The starting design is a 92-residue minibinder that lays its third and fourth helices against its target, a STAS domain-containing protein from Oxalobacteraceae. All structures and outcomes here are computed, and none has been measured.

Target: MMKPVMITISGELTIYQVAETRALLQRALTDHDGSDQLMLDLAGVTECDGAGVQLLLAFSQAVAAGGTDLVLCYVAPFLADLLREFGLGSRFAECAPAVAA

Starting design: SKLKELYKKLKKYDKNKSPDERKEFLKTFVAEFLEEIDKEEREDPSELKKLYKESLKKIKEELKKNPELTEEELEAMFESLEVIMETFFIEQ

Here is the predicted structure of the unmutated complex.
């Protein structure tokens, strides 16, 4: 039974959070249990700049190198717009929309 | 290539230098990197080069705004710069 691994990022994802977030993501990738997917919960991301987008791109590259699929979950409209602005609108697989309660 | 040489220069840089020396290195490095990205974009345009340029311009702006950067802020700029270069070479 393979469970998808969910990693959560909350708060700001800007140049000043790159080191902390990169370390978190690297640990998650190292601790990854071999499942076919790695899910990134972005619901809590309140701000993002180009450095944040670069980090998402870098993480997608690292996950792909390990043969795992990266899936972005709960991408807010502002962040989806930012990704599209940089030509990354179709770069990332996305989770199904949140299920209404 | 010049961008590969820049990456080697970044990887070899002694980060135990003074804050002023590190700030000056960042200012010079970012300017050279932006110049090379602009040259590459003219020869082979891509939407991702916009991302790299905007990310580098952000570092340049922060260096100008903050006359006294903390150790954490300087480390953040170096870390961000490494991420930019790593993603750039993988996407090439």
């Amino acid at each position: 039974m393979m469970k998808p691994v969910m990693i959560t990022i909350s708060g700001e994802l800007t140049i000043y959070q790159v080191a902390e977030t990169r370390a978190l993501l690297q640990r998650a990738l190292t601790d990854h249990d071999g499942s076919d997917q790695l899910m990134l919960d972005l619901a809590g991301v309140t701000e993002c700049d180009g450095a944040g987008v670069q980090l998402l791109l870098a993480f997608s590259q690292a996950v792909a190198a390990g043969g795992t699929d990266l899936v972005l979950c709960y991408v807010a409209p502002f962040l989806a717009d930012l990704l599209r602005e940089f030509g990354l609108g179709s770069r990332f697989a996305e989770c199904a929309p949140a299920v209404a309660a | 290539s010049k961008l590969k040489e820049l990456y080697k220069k970044l990887k070899k840089y002694d980060k135990n230098k003074s804050p002023d020396e590190r700030k000056e290195f960042l200012k010079t490095f970012v300017a050279e990197f932006l110049e090379e990205i602009d040259k590459e974009e003219r020869e082979d345009p891509s939407e991702l080069k916009k991302l790299y340029k905007e990310s580098l311009k952000k570092i340049k702006e922060e260096l100008k705004k903050n006359p006294e950067l903390t150790e954490e802020e300087l480390e953040a700029m170096f870390e961000s710069l490494e991420v930019i270069m790593e993603t750039f070479f993988i996407e090439q």

Helix 3 runs past target Gly50, Gln54 and Phe86, while helix 4 stretches from target Tyr16 and Arg22 to target Gln61. Each round alters the baseline, the best design so far. Residues belong to the binder unless marked as the target's.

Round 1. What do Leu51→Ala and Glu86→Lys do? Leu51 nestles among target Gly50, Val53, Gln54 and Phe86, and Glu86 forms a salt bridge with target Arg22.

Prediction: Computed binding goes down sharply, and no reliable placement emerges. Alanine probably leaves a hydrophobic gap, and lysine may repel the arginine.

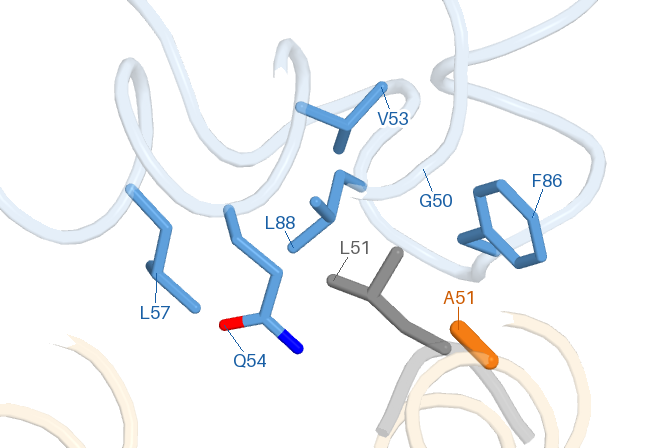
Leu51→Ala (old side chain gray, new orange) is overlaid on the earlier pose near target Val53 and Phe86 (blue). Each close-up shows one of several predicted models, with close polar atoms joined by dashes; the description keeps to bonds found in a majority of the models.

Round 2. How do Glu47→Tyr, Leu48→Gln and Glu62→Ala fare? Glu47 touches target Phe86 and Gly87, Leu48 meets target Leu88, and Glu62 hydrogen-bonds to target Tyr16.

Prediction: The variant ranks far lower, with its position uncertain. Losing both a nonpolar contact and a hydrogen bond could explain this.

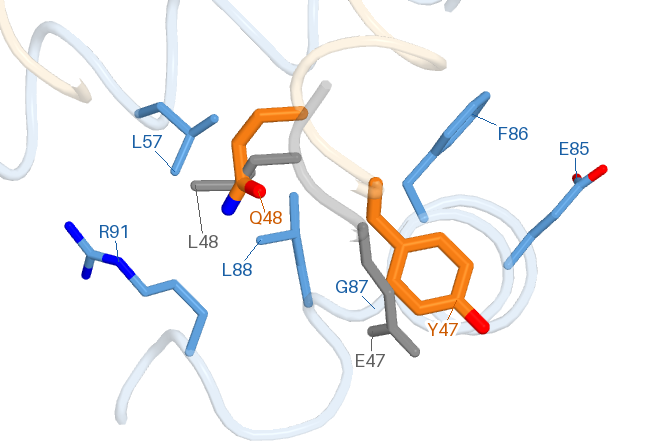
Glu47→Tyr and Leu48→Gln are shown with target Phe86, Gly87 and Leu88.

Round 3. What about Glu47→Arg and Lys50→Gln? Both original residues touch target Phe86, and Lys50 also pairs with target Glu85.

Prediction: Computed binding goes down. Arg47 keeps the phenylalanine contact, but Gln50 only grazes that ring and, being neutral, forms no salt bridge. This thinner coverage may be the cost.

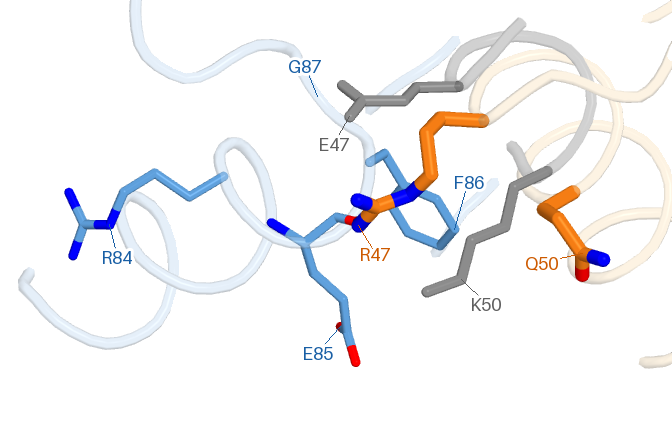
Glu47→Arg and Lys50→Gln appear beside target Glu85 and Phe86.

Round 4. What follows from Leu48→Tyr and Asn66→Ile? Leu48 rests against target Leu88, while Asn66, in a loop, has no lasting target contact.

Prediction: The pair is predicted to destabilize the complex severely, leaving no dependable pose. Tyrosine may fit poorly where leucine sat, though the loop change could also matter.

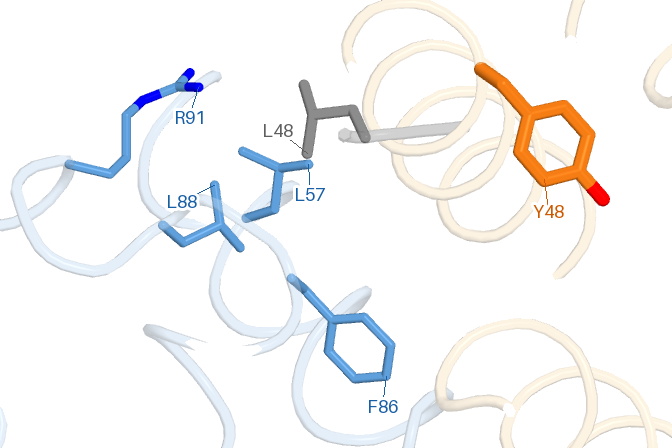
Leu48→Tyr is overlaid on the earlier pose near target Leu57 and Leu88.

Round 5. Where do Glu47→Gly, Tyr52→Val and Ser80→Asn lead? The original residues touch target Phe86 and Gly87, target Gln54, and target Ile15, respectively.

Prediction: The ranking is essentially unchanged, so the baseline stays. The binder shifts, and Asn80 hydrogen-bonds to the backbone of target Ile15, Tyr16, Val18 and Ala19. These bonds may offset the faded contacts at 47 and 52 and the loss of Lys50's salt bridge.

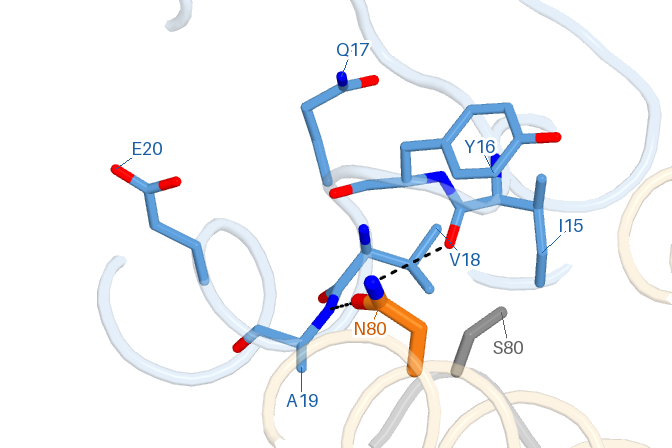
Ser80→Asn is shown near target Ile15, Tyr16, Val18 and Ala19, with the old binder overlaid on the new pose.

Round 6. What happens with Tyr52→Ser, Ile59→Val and Ile90→His? Tyr52 lies against target Gln54, Ile59 brushes target Ile15, and Ile90 contacts target Gln61.

Prediction: Computed binding goes down steeply. Ser52 and His90 hydrogen-bond to their respective glutamines, and Val59 meets target Ile15, but Lys50 loses target Glu85 and Phe86. Round 5 tolerates that same loss, so the contacts leave the drop largely unexplained.

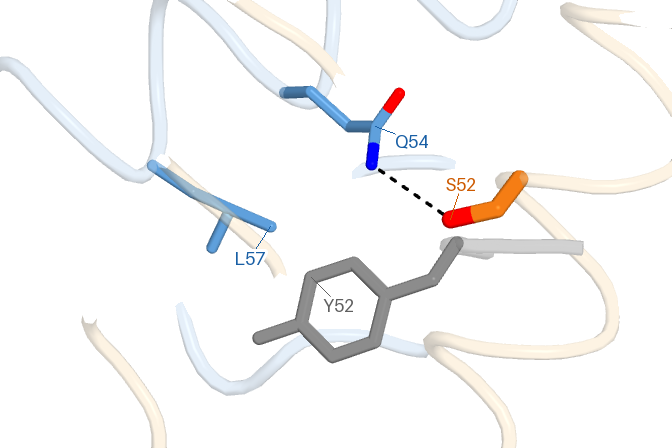
Tyr52→Ser is drawn with target Gln54 and Leu57.

Round 7. What do Glu82→Gln and Thr87→Ala bring? Glu82 pairs with target Arg22. Thr87 hydrogen-bonds to target Gln54 and Gln61 and touches target Leu57 and Ala58.

Prediction: This design ranks lower. Gln82 has no steady partner, Ala87 hardly reaches the target, and Glu79 also loses its salt bridge to target Arg22. Removing a charge and a well-placed hydroxyl probably loosens helix 4.

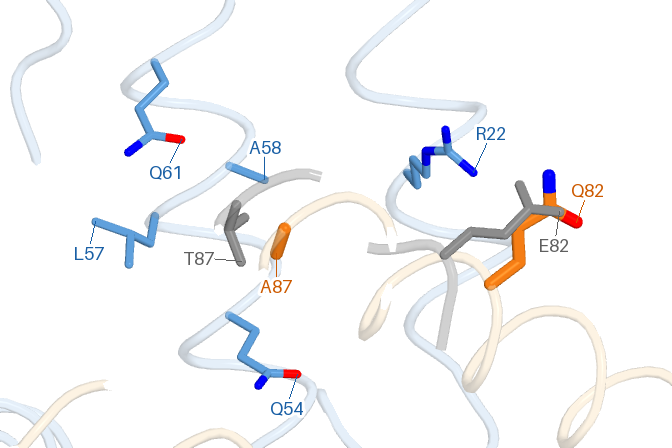
Thr87→Ala and Glu82→Gln are shown with target Arg22, Gln54 and Gln61.

Round 8. How does the complex respond to Glu54→Leu and Val83→Asn? Glu54 leans on target Phe86, and Val83 sits between target Arg22 and Gln54.

Prediction: Computed binding goes down greatly, and the binder cannot be placed with confidence. Burying a polar amide at 83 may be costly, though the two effects cannot be separated.

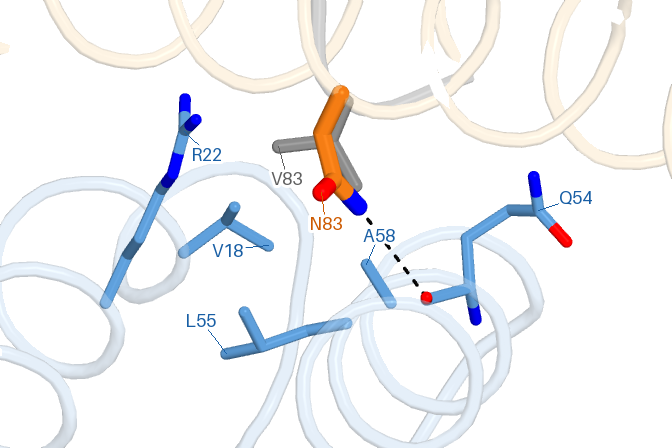
Val83→Asn appears among target Arg22, Gln54 and Leu55.

Round 9. What comes of Tyr52→Val, Glu82→Lys and Ile84→Thr? Tyr52 and Ile84 both touch target Gln54, and Glu82 pairs with target Arg22.

Prediction: The set is predicted to destabilize the complex. Thr84 keeps its contact, Val52 nearly loses its own, and Lys82 finds no partner. Since Val52 also appears in the neutral round 5, the charge reversal near the arginine is a plausible cause.

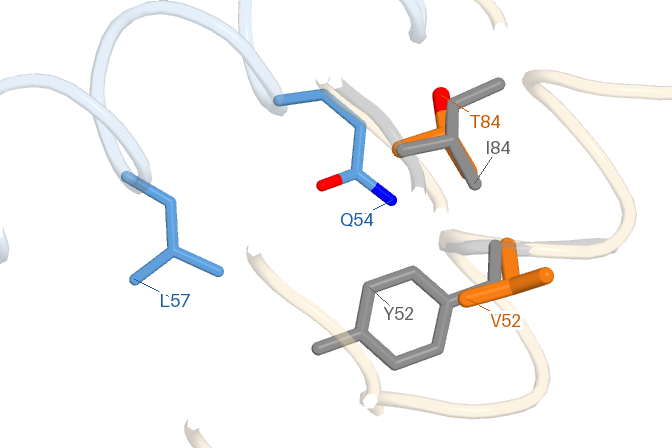
Ile84→Thr and Tyr52→Val are drawn near target Gln54 and Leu57.

Round 10. What is the effect of Met77→Arg and Glu79→Asn? Met77 skims target Ile15 and Tyr16. Glu79 touches target Val18 and Ala19 and forms a salt bridge with target Arg22.

Prediction: The variant ranks much lower, and the pose moves. Arg77 reaches target Tyr16, but Asn79 only brushes target Ala19. Asparagine probably gives up the salt bridge without covering any surface in return.

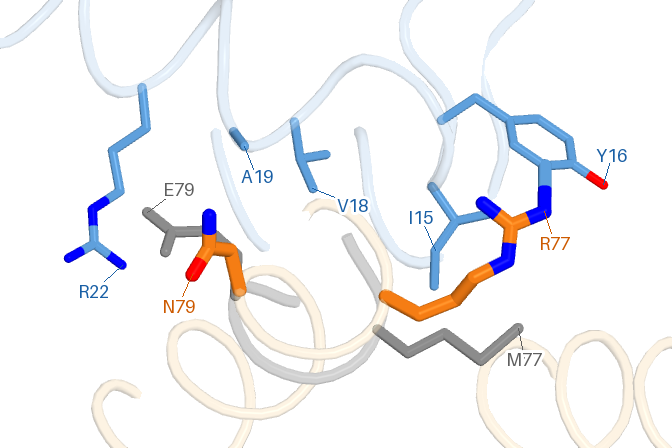
Glu79→Asn and Met77→Arg are shown with target Tyr16, Ala19 and Arg22.

Round 11. How do Val83→His and Glu91→Asp turn out? Val83 contacts target Arg22 and Gln54. Glu91 touches target Leu57, hydrogen-bonds to target Gln61 and pairs with target Arg91.

Prediction: Computed binding goes down heavily, with no trustworthy pose. Histidine may crowd the valine's site, and the shorter aspartate may fall short of its partners.

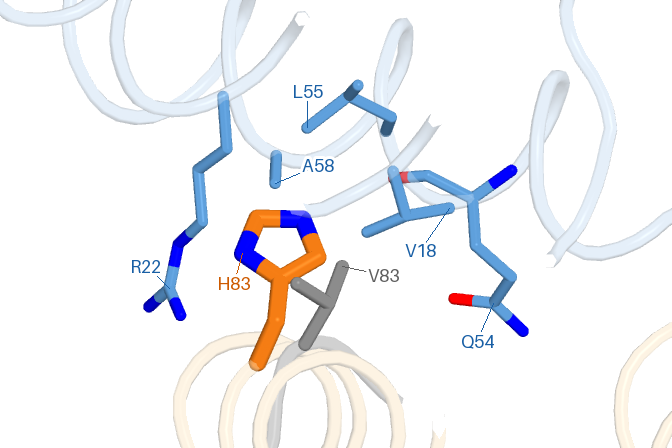
Val83→His is overlaid on the earlier pose near target Arg22, Gln54 and Ala58.

Round 12. What do Glu79→Tyr, Ser80→Leu and Ile84→Thr do together? Glu79 contacts target Val18, Ala19 and Arg22, Ser80 touches target Ile15, and Ile84 meets target Gln54.

Prediction: Computed binding goes up, and all three substitutions enter the baseline. Tyr79 lies against target Arg22 and Leu55, Leu80 spans target Ile15, Ala51 and Gln54, and Thr84 keeps the contact isoleucine had. Elsewhere, Lys58 pairs with target Asp49 and Lys65 hydrogen-bonds to target Tyr16. Broader nonpolar coverage probably outweighs the salt bridges lost at 79 and 50, though no single substitution can be credited.

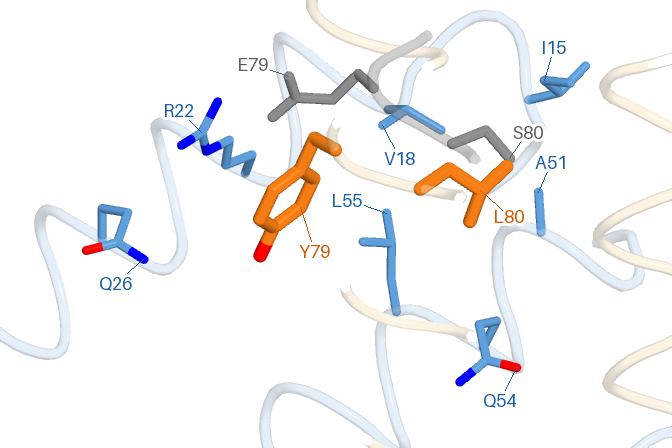
Glu79→Tyr and Ser80→Leu appear with target Ile15, Arg22, Ala51 and Leu55.

Round 13. What about Ala76→Phe and Leu80→Ile? Ala76 sits against target Val18 and Ala19, and Leu80 against target Ile15, Ala51 and Gln54.

Prediction: The design ranks far lower and has no settled placement. Phenylalanine may be too large for this close approach, and isoleucine branches nearer the backbone, which could spoil the fit.

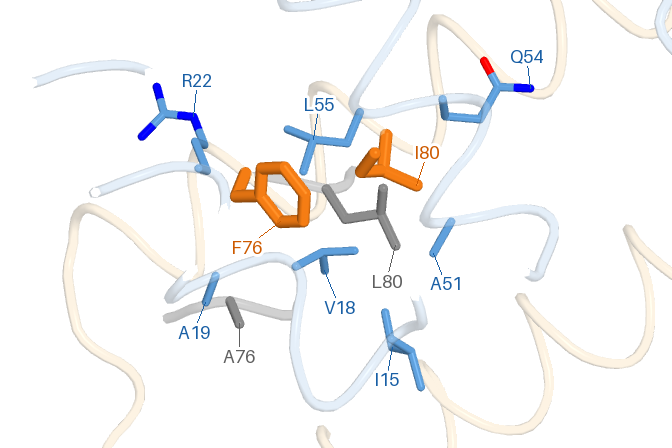
Leu80→Ile and Ala76→Phe are drawn with target Ile15, Val18 and Ala19.

Round 14. What follows from Leu51→Tyr, Tyr52→Glu and Ile90→Val? Leu51 contacts target Gly50, Val53, Gln54 and Phe86, Tyr52 now only grazes target Gln54, and Ile90 touches target Gln61.

Prediction: The trio is predicted to destabilize the complex badly, leaving the pose unresolved. Taken with round 1, this suggests a leucine-sized space at 51, although neither round changes that position alone.

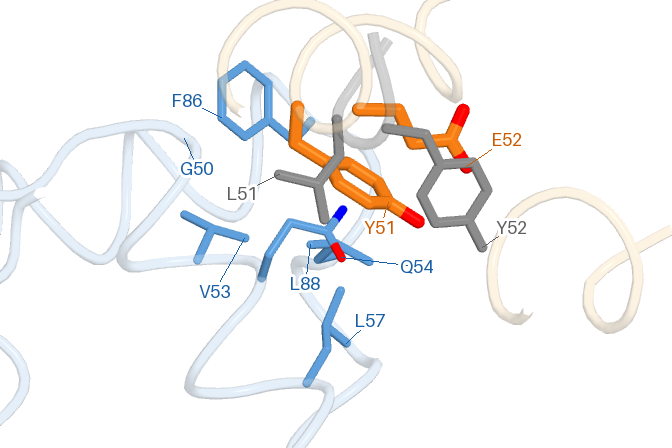
Leu51→Tyr and Tyr52→Glu are shown near target Val53, Gln54 and Phe86.

Round 15. How do Lys50→Tyr, Ile59→Glu and Ala76→Tyr fare? Lys50 touches target Phe86, Ile59 brushes target Ile15, and Ala76 faces target Val18 and Ala19.

Prediction: Computed binding goes down sharply, again without a reliable pose. Both aromatic replacements at 76 accompany large drops, which points to limited room. A charge beside target Ile15 may add to the cost.

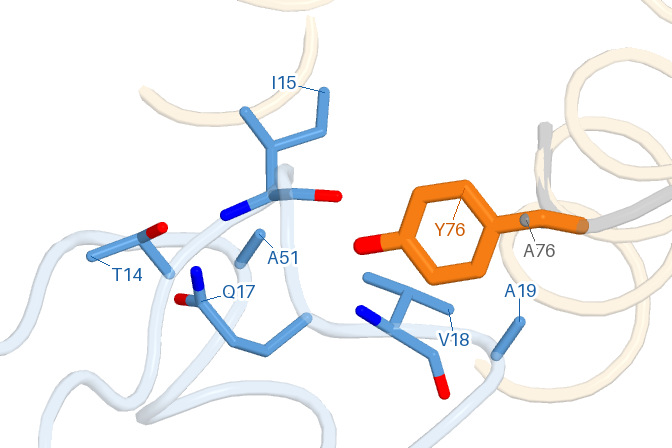
Ala76→Tyr is overlaid on the earlier pose near target Val18 and Ala19.

Round 16. What happens with Ser55→Val and Leu81→Thr? Ser55 touches target Gln54, while Leu81 makes no consistent target contact.

Prediction: The pair is predicted to stabilize the complex, and both join the baseline. Val55 covers target Gly50 as well as Gln54, and Thr81 stays off the interface. Valine's methyl groups probably suit the surface left open by glycine, though an indirect effect of Thr81 is possible. The gain comes despite Glu54 nearing the like-charged target Glu85.

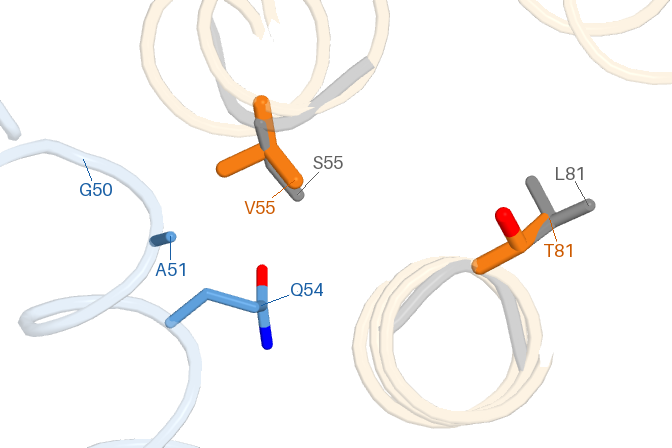
Ser55→Val and Leu81→Thr are drawn with target Gly50, Ala51 and Gln54.

Round 17. Where do Lys58→Met and Glu91→Tyr lead? Lys58 pairs with target Asp49, and Glu91 with target Arg91, while also hydrogen-bonding to target Gln61.

Prediction: Computed binding holds about level, and the baseline stays. Met58 lies along target Asp49, Gly50 and Ala51. Tyr91 keeps the hydrogen bond and rests on target Leu57 and Arg91, while Thr87 loses target Gln61. The added packing seems to balance the lost polar contacts.

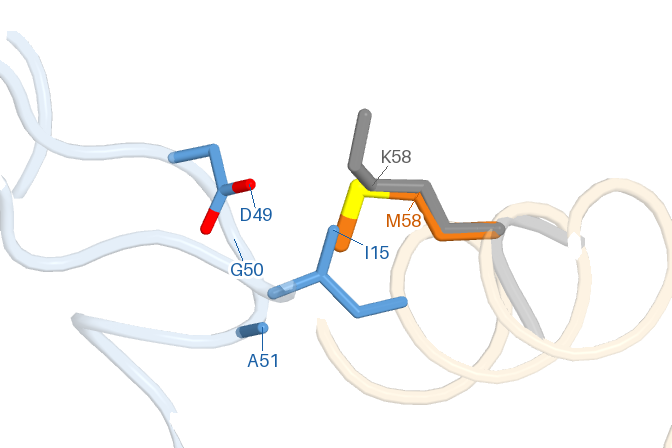
Lys58→Met is shown with target Asp49, Gly50 and Ala51.

The best design overall comes from round 16 and carries Ser55→Val, Glu79→Tyr, Ser80→Leu, Leu81→Thr and Ile84→Thr. It ranks far higher than the start, and its interface is predicted with confidence.

Final design: SKLKELYKKLKKYDKNKSPDERKEFLKTFVAEFLEEIDKEEREDPSELKKLYKEVLKKIKEELKKNPELTEEELEAMFYLTEVTMETFFIEQ

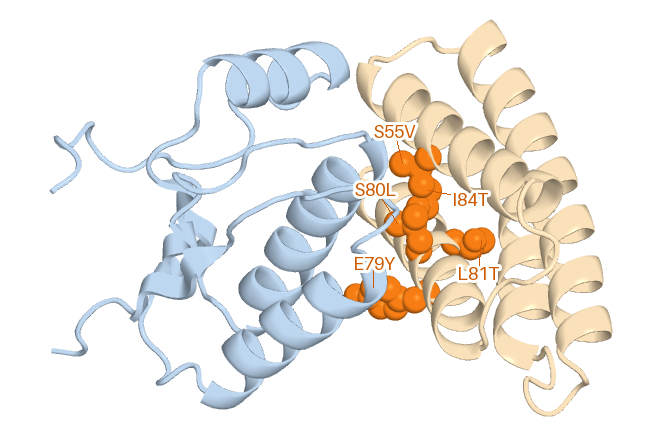
The final complex shows the target in pale blue, the binder in pale orange and the changed side chains as orange spheres.

The predictions favor a closely fitted, largely nonpolar center, though every inference rests on combined substitutions. On helix 3, that means leucine at 48 beside target Leu88, leucine at 51 against target Val53 and Phe86, and valine at 55 over target Gly50. On helix 4, it means a small residue at 76, tyrosine at 79 along target Arg22 and Leu55, leucine at 80 reaching target Ile15 and Ala51, and valine at 83.

Polar side chains complete the modelled interface. Thr87 hydrogen-bonds to target Gln54 and Gln61, Glu62 and Lys65 engage target Tyr16, and Lys50, Lys58 and Glu91 pair with target Glu85, Asp49 and Arg91. The salt bridges at 58 and 91 appear exchangeable for good packing.

The predictions argue against aromatic bulk at 48, 51 or 76, shrinking 51 or 87, polar residues at 83, and lysine at 82 or 86, near target Arg22.